Designing a minibinder against a gamma-glutamylcyclotransferase family protein

The starting design is a 63-residue minibinder that lays its first helix across a gamma-glutamylcyclotransferase family protein from Rubinisphaera, with its C-terminal loop resting against a target helix.

Target sequence: MADATTEYLFVYGTLKRGFCREIALSGQHFVAEVATQPEFHLVDCGSYPGLMRQQPGRSIRGELFAIQPRLWNKLDKIEGTDIGLYRRIPVQLLAPYDNLVVQTYEYLGNPASLRDCGDCWTKQKSG

Starting design: QPLSREEMIARLREKERLYPADIHRFAIEKGIASPQNFNPEHFSDEDLRALLDMDEKYFLYNR

Here is the predicted structure of the unmutated complex.
């Protein structure tokens, strides 16, 4: 069936519930708090975090959403894929979500002077 | 009167947090920043004011 009914997005920064851009996912379904396979680093870009692939890496904590496929176009725009701020990539999650096909946004900026955020970005949580 | 430099930087960081792609795209278009180098602490006061004066209806997303 070519009709996409649900696709999966992993978010780890400002799109998370309680964070400043949560409304971009309004109307989509929060599934669970989750973590990635240990293939990443999370850097502090100042106003938002950046997920970057790295080996050896770390499991990054975040949230899994089930979204309507048509939302990808809007998400790509607000993540600046056209100007190379982020790019959309597949991401492998830890169990029990390790068999889902999930996408996320990888930061494309220069990490050289950016601080490591550990495994979870908590800056600017409202409430 | 006019915002201090520190206040302008703080407001720009908050606007960037909400609209990162739009703010970066505008700054790149105006020659204030590059894709790999967006740092309000290095912008001139004139550039800070220009970025803060950007009309929010110009953004791809409001909210």
């Amino acid at each position: 069936m070519a009709d996409a009914t649900t696709e999966y997005l992993f978010v780890y920064g400002t799109l998370k519930r309680g964070f400043c851009r949560e409304i971009a996912l309004s109307g989509q379904h929060f599934v669970a708090e989750v973590a990635t396979q240990p293939e990443f680093h999370l850097v502090d870009c100042g106003s938002y975090p950046g997920l970057m692939r790295q080996q050896p890496g770390r499991s990054i904590r975040g949230e899994l959403f089930a979204i309507q496929p048509r939302l990808w176009n809007k998400l790509d725009k607000i993540e600046g894929t056209d100007i190379g701020l982020y790019r959309r990539i597949p991401v492998q999650l830890l169990a029990p979500y390790d068999n889902l096909v999930v996408q996320t946004y990888e930061y494309l900026g220069n990490p050289a002077s950016l601080r490591d955020c550990g495994d979870c970005w908590t800056k600017q949580k409202s409430g | 009167q006019p915002l201090s430099r520190e206040e302008m930087i703080a407001r720009l960081r908050e606007k960037e947090r909400l609209y990162p792609a739009d703010i970066h795209r505008f700054a790149i278009e105006k020659g204030i920043a590059s894709p790999q180098n967006f740092n309000p602490e290095h912008f001139s006061d004139e550039d800070l004011r220009a970025l803060l004066d950007m009309d929010e209806k110009y953004f791809l997303y409001n909210r």

Target residues are labelled as such, and all others belong to the binder. Along the first helix, R13, E16, R17, L18, P20 and H24 meet the loops bearing target C20, R21, S47 and Y48. A21 rests on target I78, R25 forms a salt bridge with target D82, and I28 touches target I83. In the tail, L60 and Y61 lie against target K74, K77 and I78.

All structures and outcomes here are computed predictions, and none has been checked by experiment. Each variant is built on the best design so far, the incumbent, and its edits carry forward only if it outperforms that design.

With R13→N, predicted affinity decreases. R13 has a backbone hydrogen bond to target S47, which asparagine only grazes. The binder shifts, gaining contacts through L18 and Y19 but separating E16 from target Y48 and R17 from target C20. Arginine may therefore help set the position of the helix.

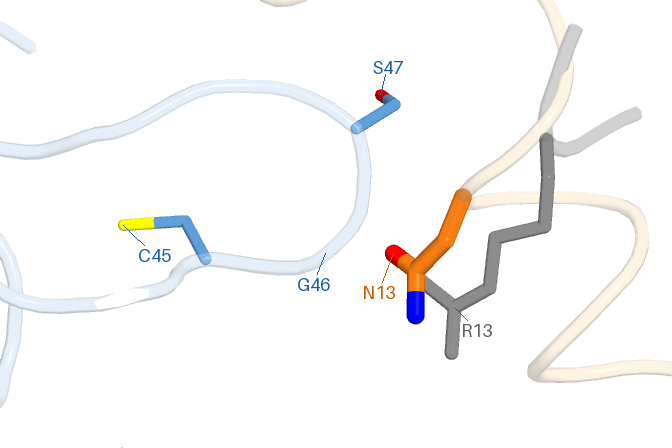
R13→N beside target C45, G46 and S47, with the old side chain gray, the new one orange and the target residues blue. Each close-up shows one of several predicted models, with close polar atoms joined by dashes; some don't hold up in repeat predictions, and the text doesn't count them.

P20→I outperforms the starting design in silico and becomes the incumbent. Isoleucine stays against target Y48 but gives up proline's contact with target R21, which Y61 now reaches. Backbone-mediated hydrogen bonds also appear from R17 to target Q124 and from R63 to target K74. Proline lacks an amide hydrogen and restricts the backbone, so replacing it may let the helix settle more favorably.

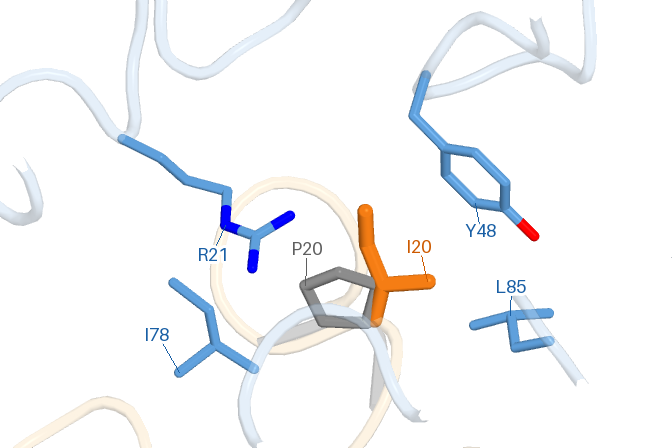
P20→I among target R21, Y48, I78 and L85.

Together, R17→Y and Y61→E are expected to reduce affinity sharply. Y17 keeps arginine's packing partners but loses the hydrogen bond to the backbone of target Q124. Y61 had lain against target R21 and I78, whereas glutamate finds no lasting contact, and the tail's bonds to target K74 disappear. Losing the ring plausibly loosens the tail, though either edit could contribute.

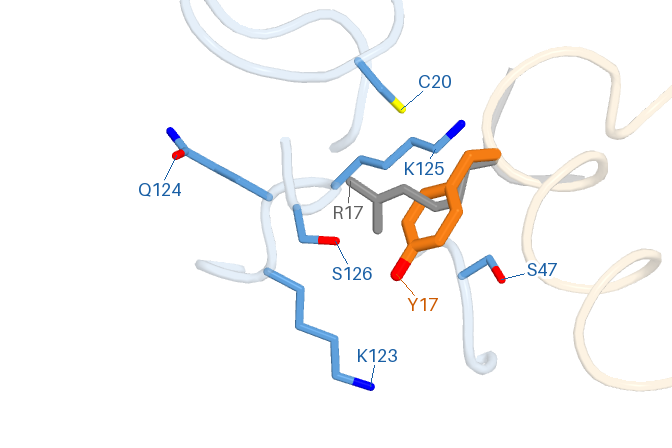
R17→Y near target C20, S47, Q124 and K125.

The variant with L18→E and Y61→F is far inferior by the score. In the incumbent, L18 covers target C20 and R21, and Y61 meets target R21 and I78. The edits add a charge to the first patch and remove a hydroxyl from the second, but the variant cannot be placed reliably, so its contacts are unknown.

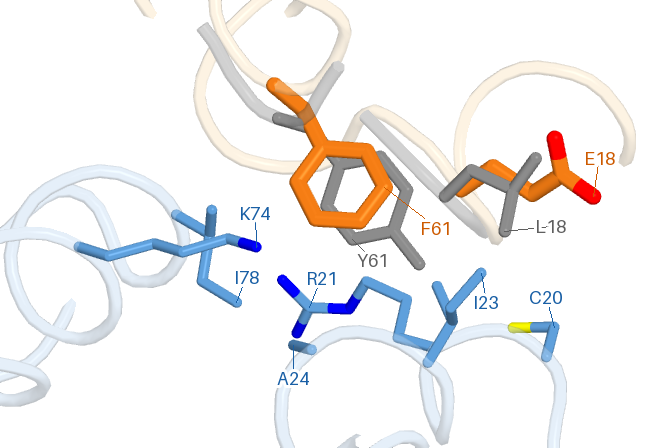
L18→E and Y61→F with target C20, R21, I23, K74 and I78.

Predicted affinity is much lower with A21→L, H24→L and R25→H. These helix positions had touched target I78 and E79, target L85, and target K77, D82 and I83, respectively. No dependable binding arrangement emerges. Crowding at position 21 and loss of the R25 salt bridge are both reasonable suspects.

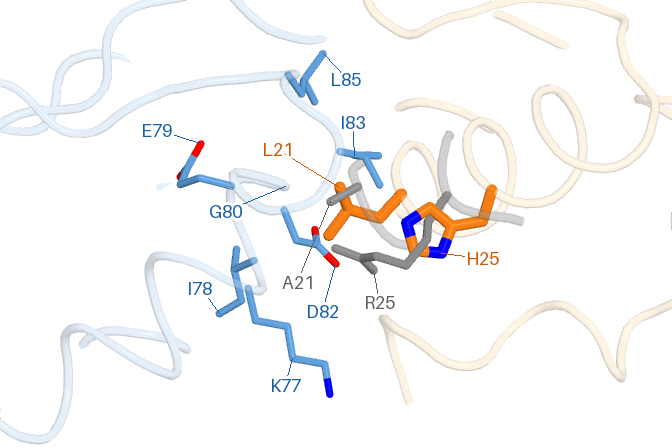
A21→L and R25→H facing target K77, I78, E79, D82 and I83.

Combining E16→Y with L18→A gives a variant that greatly underperforms in silico. It replaces the carboxylate that hydrogen-bonds to target Y48 with a bulky ring and trims the side chain covering target C20 and R21. Its position on the target is uncertain, so these losses are only possible explanations.

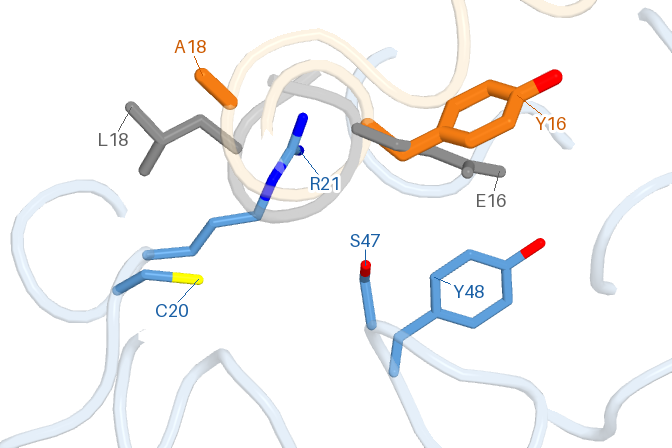
E16→Y and L18→A beside target C20, R21, S47 and Y48.

For E16→Q with A21→G, predicted affinity decreases steeply. Glutamine only brushes target S47 and Y48, losing glutamate's hydrogen bond to the latter. Glycine trades alanine's packing against target I78 and E79 for a bond between its own backbone and that of target I78. Glycine also tends to destabilize helices, which may add to the cost.

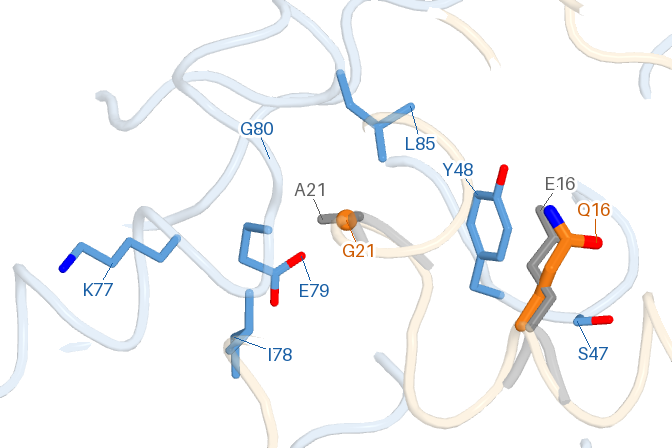
E16→Q and A21→G with target S47, Y48, I78 and E79.

A21→P paired with Q36→S is markedly inferior by the score, and no credible complex is found. Q36, in a loop, had only skimmed target L108 to N110, whereas A21 sat directly against target I78 and E79. A proline disturbing the helix is the likelier cause, although the edits are not separated.

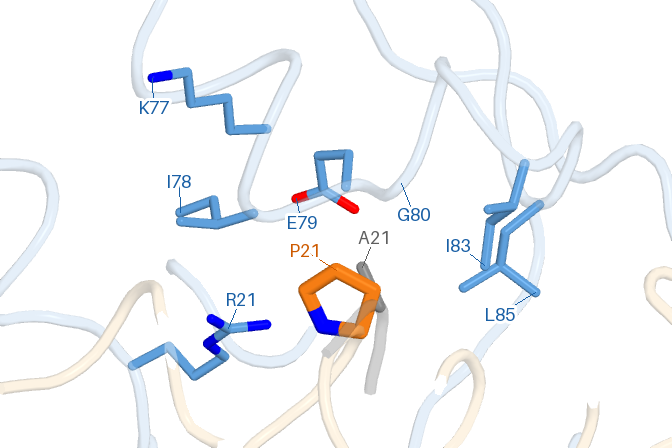
A21→P near target K77, I78, E79 and G80.

The edits E14→I, I28→Y and Q36→N are expected to reduce affinity substantially. Isoleucine cannot keep the hydrogen bond from E14 to target S126. Y28 still touches target I83, and N36 stays as marginal as glutamine was. The bonds from R17 to target Q124 and R63 to target K74 also vanish, suggesting effects beyond the edited sites.

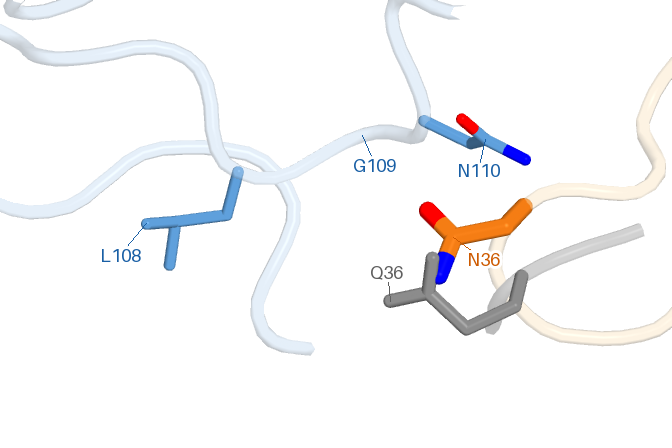
Q36→N beside target L108, G109 and N110.

With L18→P, I20→V and H24→Y, the design underperforms in silico by a wide margin. The old side chains lay against target C20, R21, Y48 and L85, and the new ones cannot be located with confidence. Proline may distort the helix, but the changes in size at the other two positions could matter too.

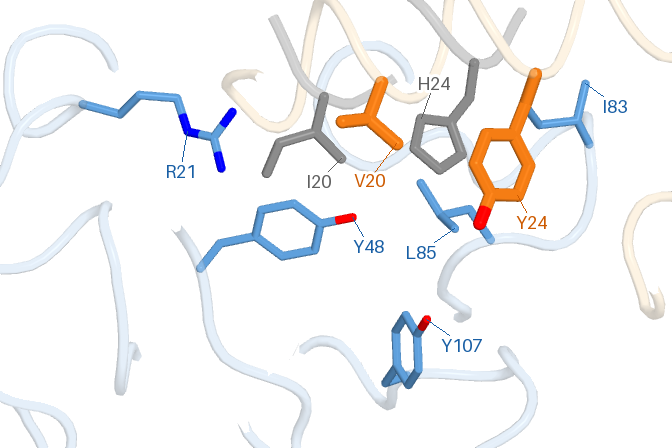
I20→V and H24→Y among target R21, Y48, I83 and L85.

R25→M alone makes predicted affinity far lower. Arginine pairs with target D82, hydrogen-bonds to the backbone of target K77 and lies along target I83. Methionine offers a long nonpolar chain but neither polar interaction, and the binder no longer has a well-defined seat. This suggests that arginine's charged tip anchors the helix.

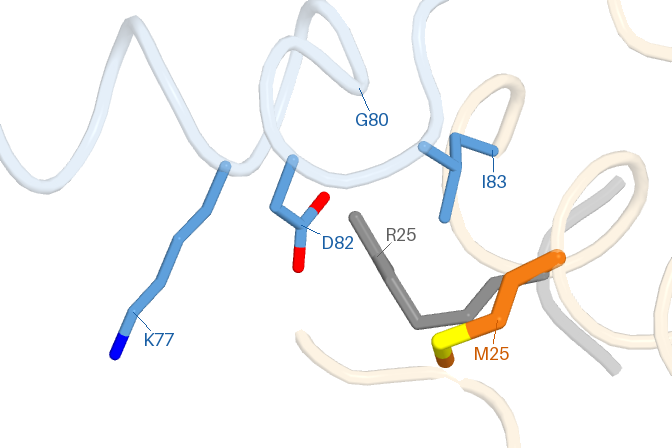
R25→M facing target K77, G80, D82 and I83.

Predicted affinity increases with S4→T and Y61→F, and both edits carry forward. Position 4, in a loop, has no stable target contact before or after. Phenylalanine keeps tyrosine's contacts with target R21, K74 and I78 and adds target I23, so a ring without a hydroxyl may better suit these isoleucines. In hindsight, L18→E is the likelier liability in the earlier pairing with Y61→F.

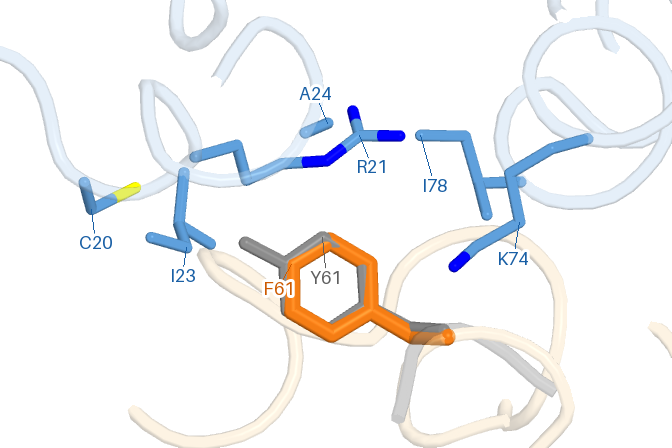
Y61→F among target R21, I23, K74 and I78.

A variant carrying R17→L, A21→Q and R25→D is far inferior by the score and has no trustworthy placement. It removes the arginine bonded to target Q124, enlarges the residue against target I78 and E79, and reverses the charge that faced target D82. Repulsion between the aspartates is one plausible contributor.

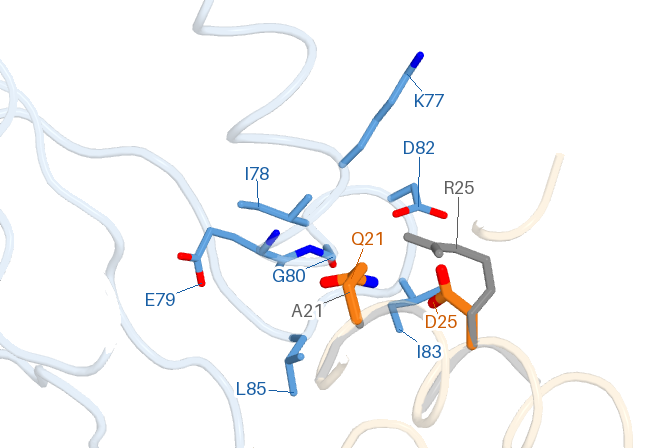
A21→Q and R25→D near target I78, E79 and D82, with the variant laid onto the earlier design's pose.

L18→V with L60→I is expected to enhance affinity, and this variant becomes the incumbent. Both side chains stay hydrophobic and keep their partners, target C20 and K77 respectively. Elsewhere, I20 loses a contact with target L85 and H24 a hydrogen bond to target Y48. The contacts do not explain the gain.

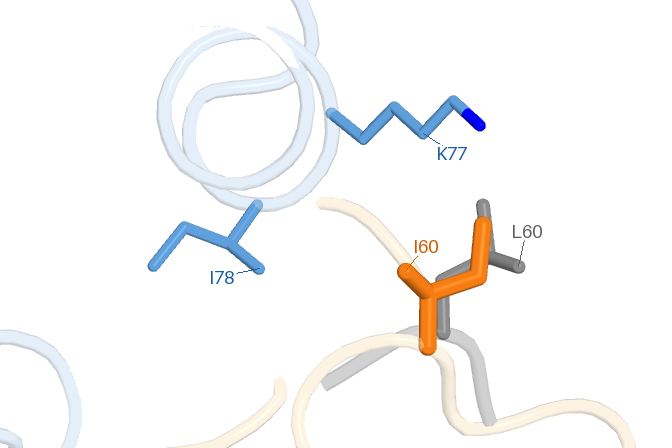
L60→I beside target K77 and I78.

After T4→S, V18→E and I20→V, predicted affinity is much lower. Position 4 remains out of steady contact, E18 still touches target C20, and V20 reaches target L85 as well as Y48. However, E16 leaves target Y48, A21 leaves target E79, and F61 loses its backbone bond to target K74. Local packing can evidently survive while the wider fit loosens.

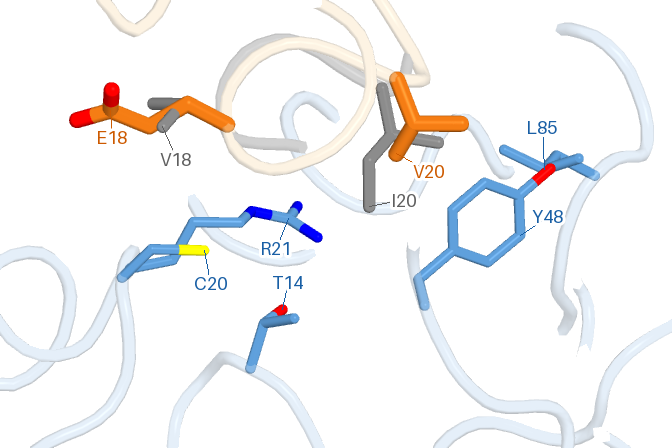
V18→E and I20→V with target C20, R21, Y48 and L85.

The combination E16→D, R17→K and R25→Q strongly underperforms in silico, leaving the binding geometry unresolved. The first two edits keep their charges but shorten the side chains that met target Y48 and S47. Glutamine cannot form the salt bridge with target D82, a loss that may be sufficient given the result with methionine.

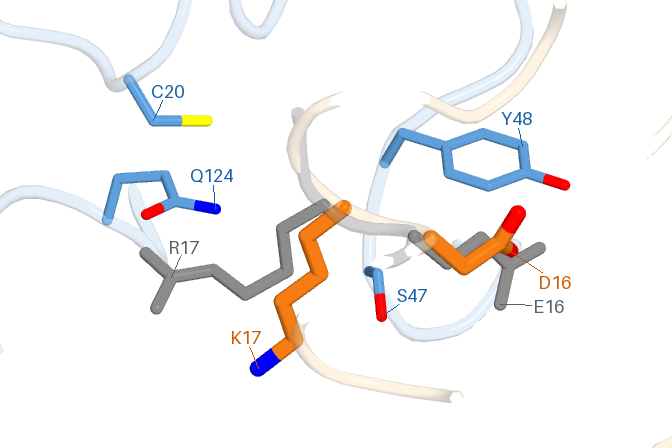
E16→D and R17→K near target S47, Y48 and Q124, with the variant laid onto the earlier design's pose.

The variant with I20→Y, S34→G and A50→L is superior by the score and takes over as incumbent. Where isoleucine touched only target Y48, tyrosine lies among target R21, Y48, L85 and Y86 and hydrogen-bonds to target R21 and E79. V18 gains a backbone bond to target R21, and F61 reaches target A24. Positions 34, in a loop, and 50, in the second helix, have no persistent target contact in either form. A ring with a polar tip seems well suited to this mixed pocket, although its contribution is not isolated.

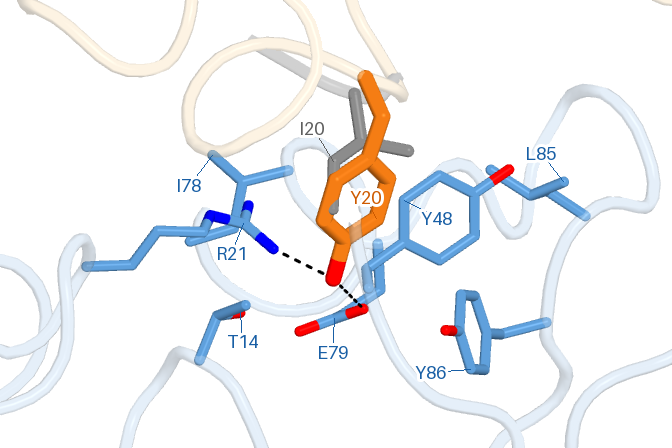
I20→Y among target R21, Y48, E79, L85 and Y86.

Predicted affinity decreases greatly with Q36→A, F61→H and R63→Y. Alanine loses glutamine's hydrogen bond to the backbone of target L108. Histidine, smaller and more polar than phenylalanine, lets go of target R21, I23, A24, K74 and I78. Y63 keeps the backbone bond to target K74 and adds packing against target I78, apparently too little to compensate.

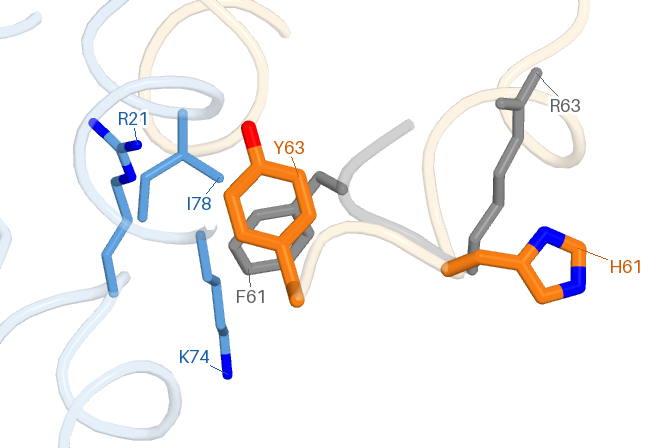
F61→H and R63→Y near target R21, K74 and I78, with the old binder laid onto the new pose.

V18→E together with Y20→K is expected to reduce affinity considerably. Glutamate keeps the backbone bond to target R21 but loses valine's contact with target C20. Lysine forms a salt bridge with target E79, yet it leaves target L85 and brings a positive charge close to target R21. E16 and H24 gain hydrogen bonds while A21 and F61 lose contacts. The new polar interactions seem not to repay the lost packing and likely repulsion.

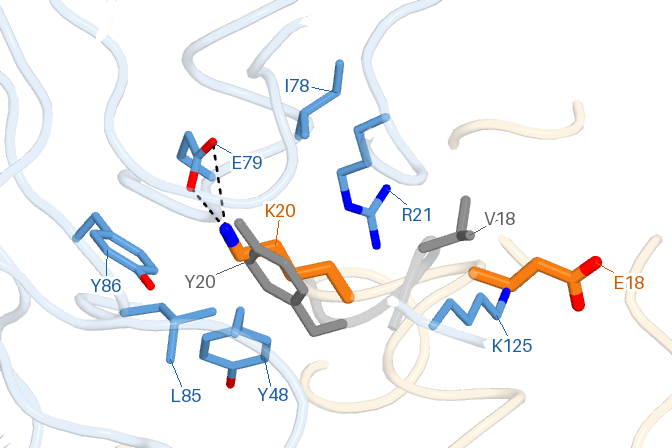
V18→E and Y20→K among target R21, Y48, E79, L85 and Y86.

The best design overall is the incumbent reached with I20→Y, S34→G and A50→L. It differs from the start by S4→T, L18→V, P20→Y, S34→G, A50→L, L60→I and Y61→F. Its predicted affinity is far higher than that of the starting design, and its interface is modelled with confidence.

Final design: QPLTREEMIARLREKERVYYADIHRFAIEKGIAGPQNFNPEHFSDEDLRLLLDMDEKYFIFNR

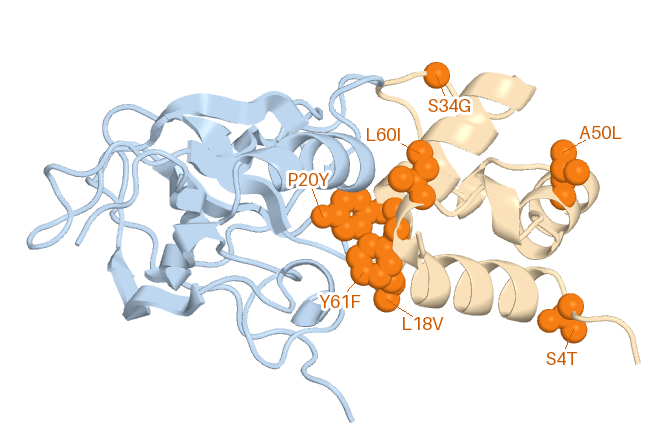
The whole final complex, with the target pale blue, the binder pale orange and the side chains that differ from the start as orange spheres.

For this target, the predictions favor an interface carried by the first helix and the tail. The clearest preference is for arginine at position 25, facing target D82, since every variant replacing it loses a reliable placement. Arginine is also preferred to asparagine at 13. Position 20 does best with tyrosine, which can pack and hydrogen-bond between target R21 and E79 without adding charge. Position 61 favors phenylalanine against target I23, A24 and I78, and positions 18 and 60 suit branched hydrophobic side chains beside target C20 and K77.

The evidence on what else to avoid comes from combined edits and is less certain. The predictions favor keeping E16, R17 and the small A21, and they disfavor glutamate at 18, lysine at 20, glutamate or histidine at 61, and proline or glycine within the binding helix.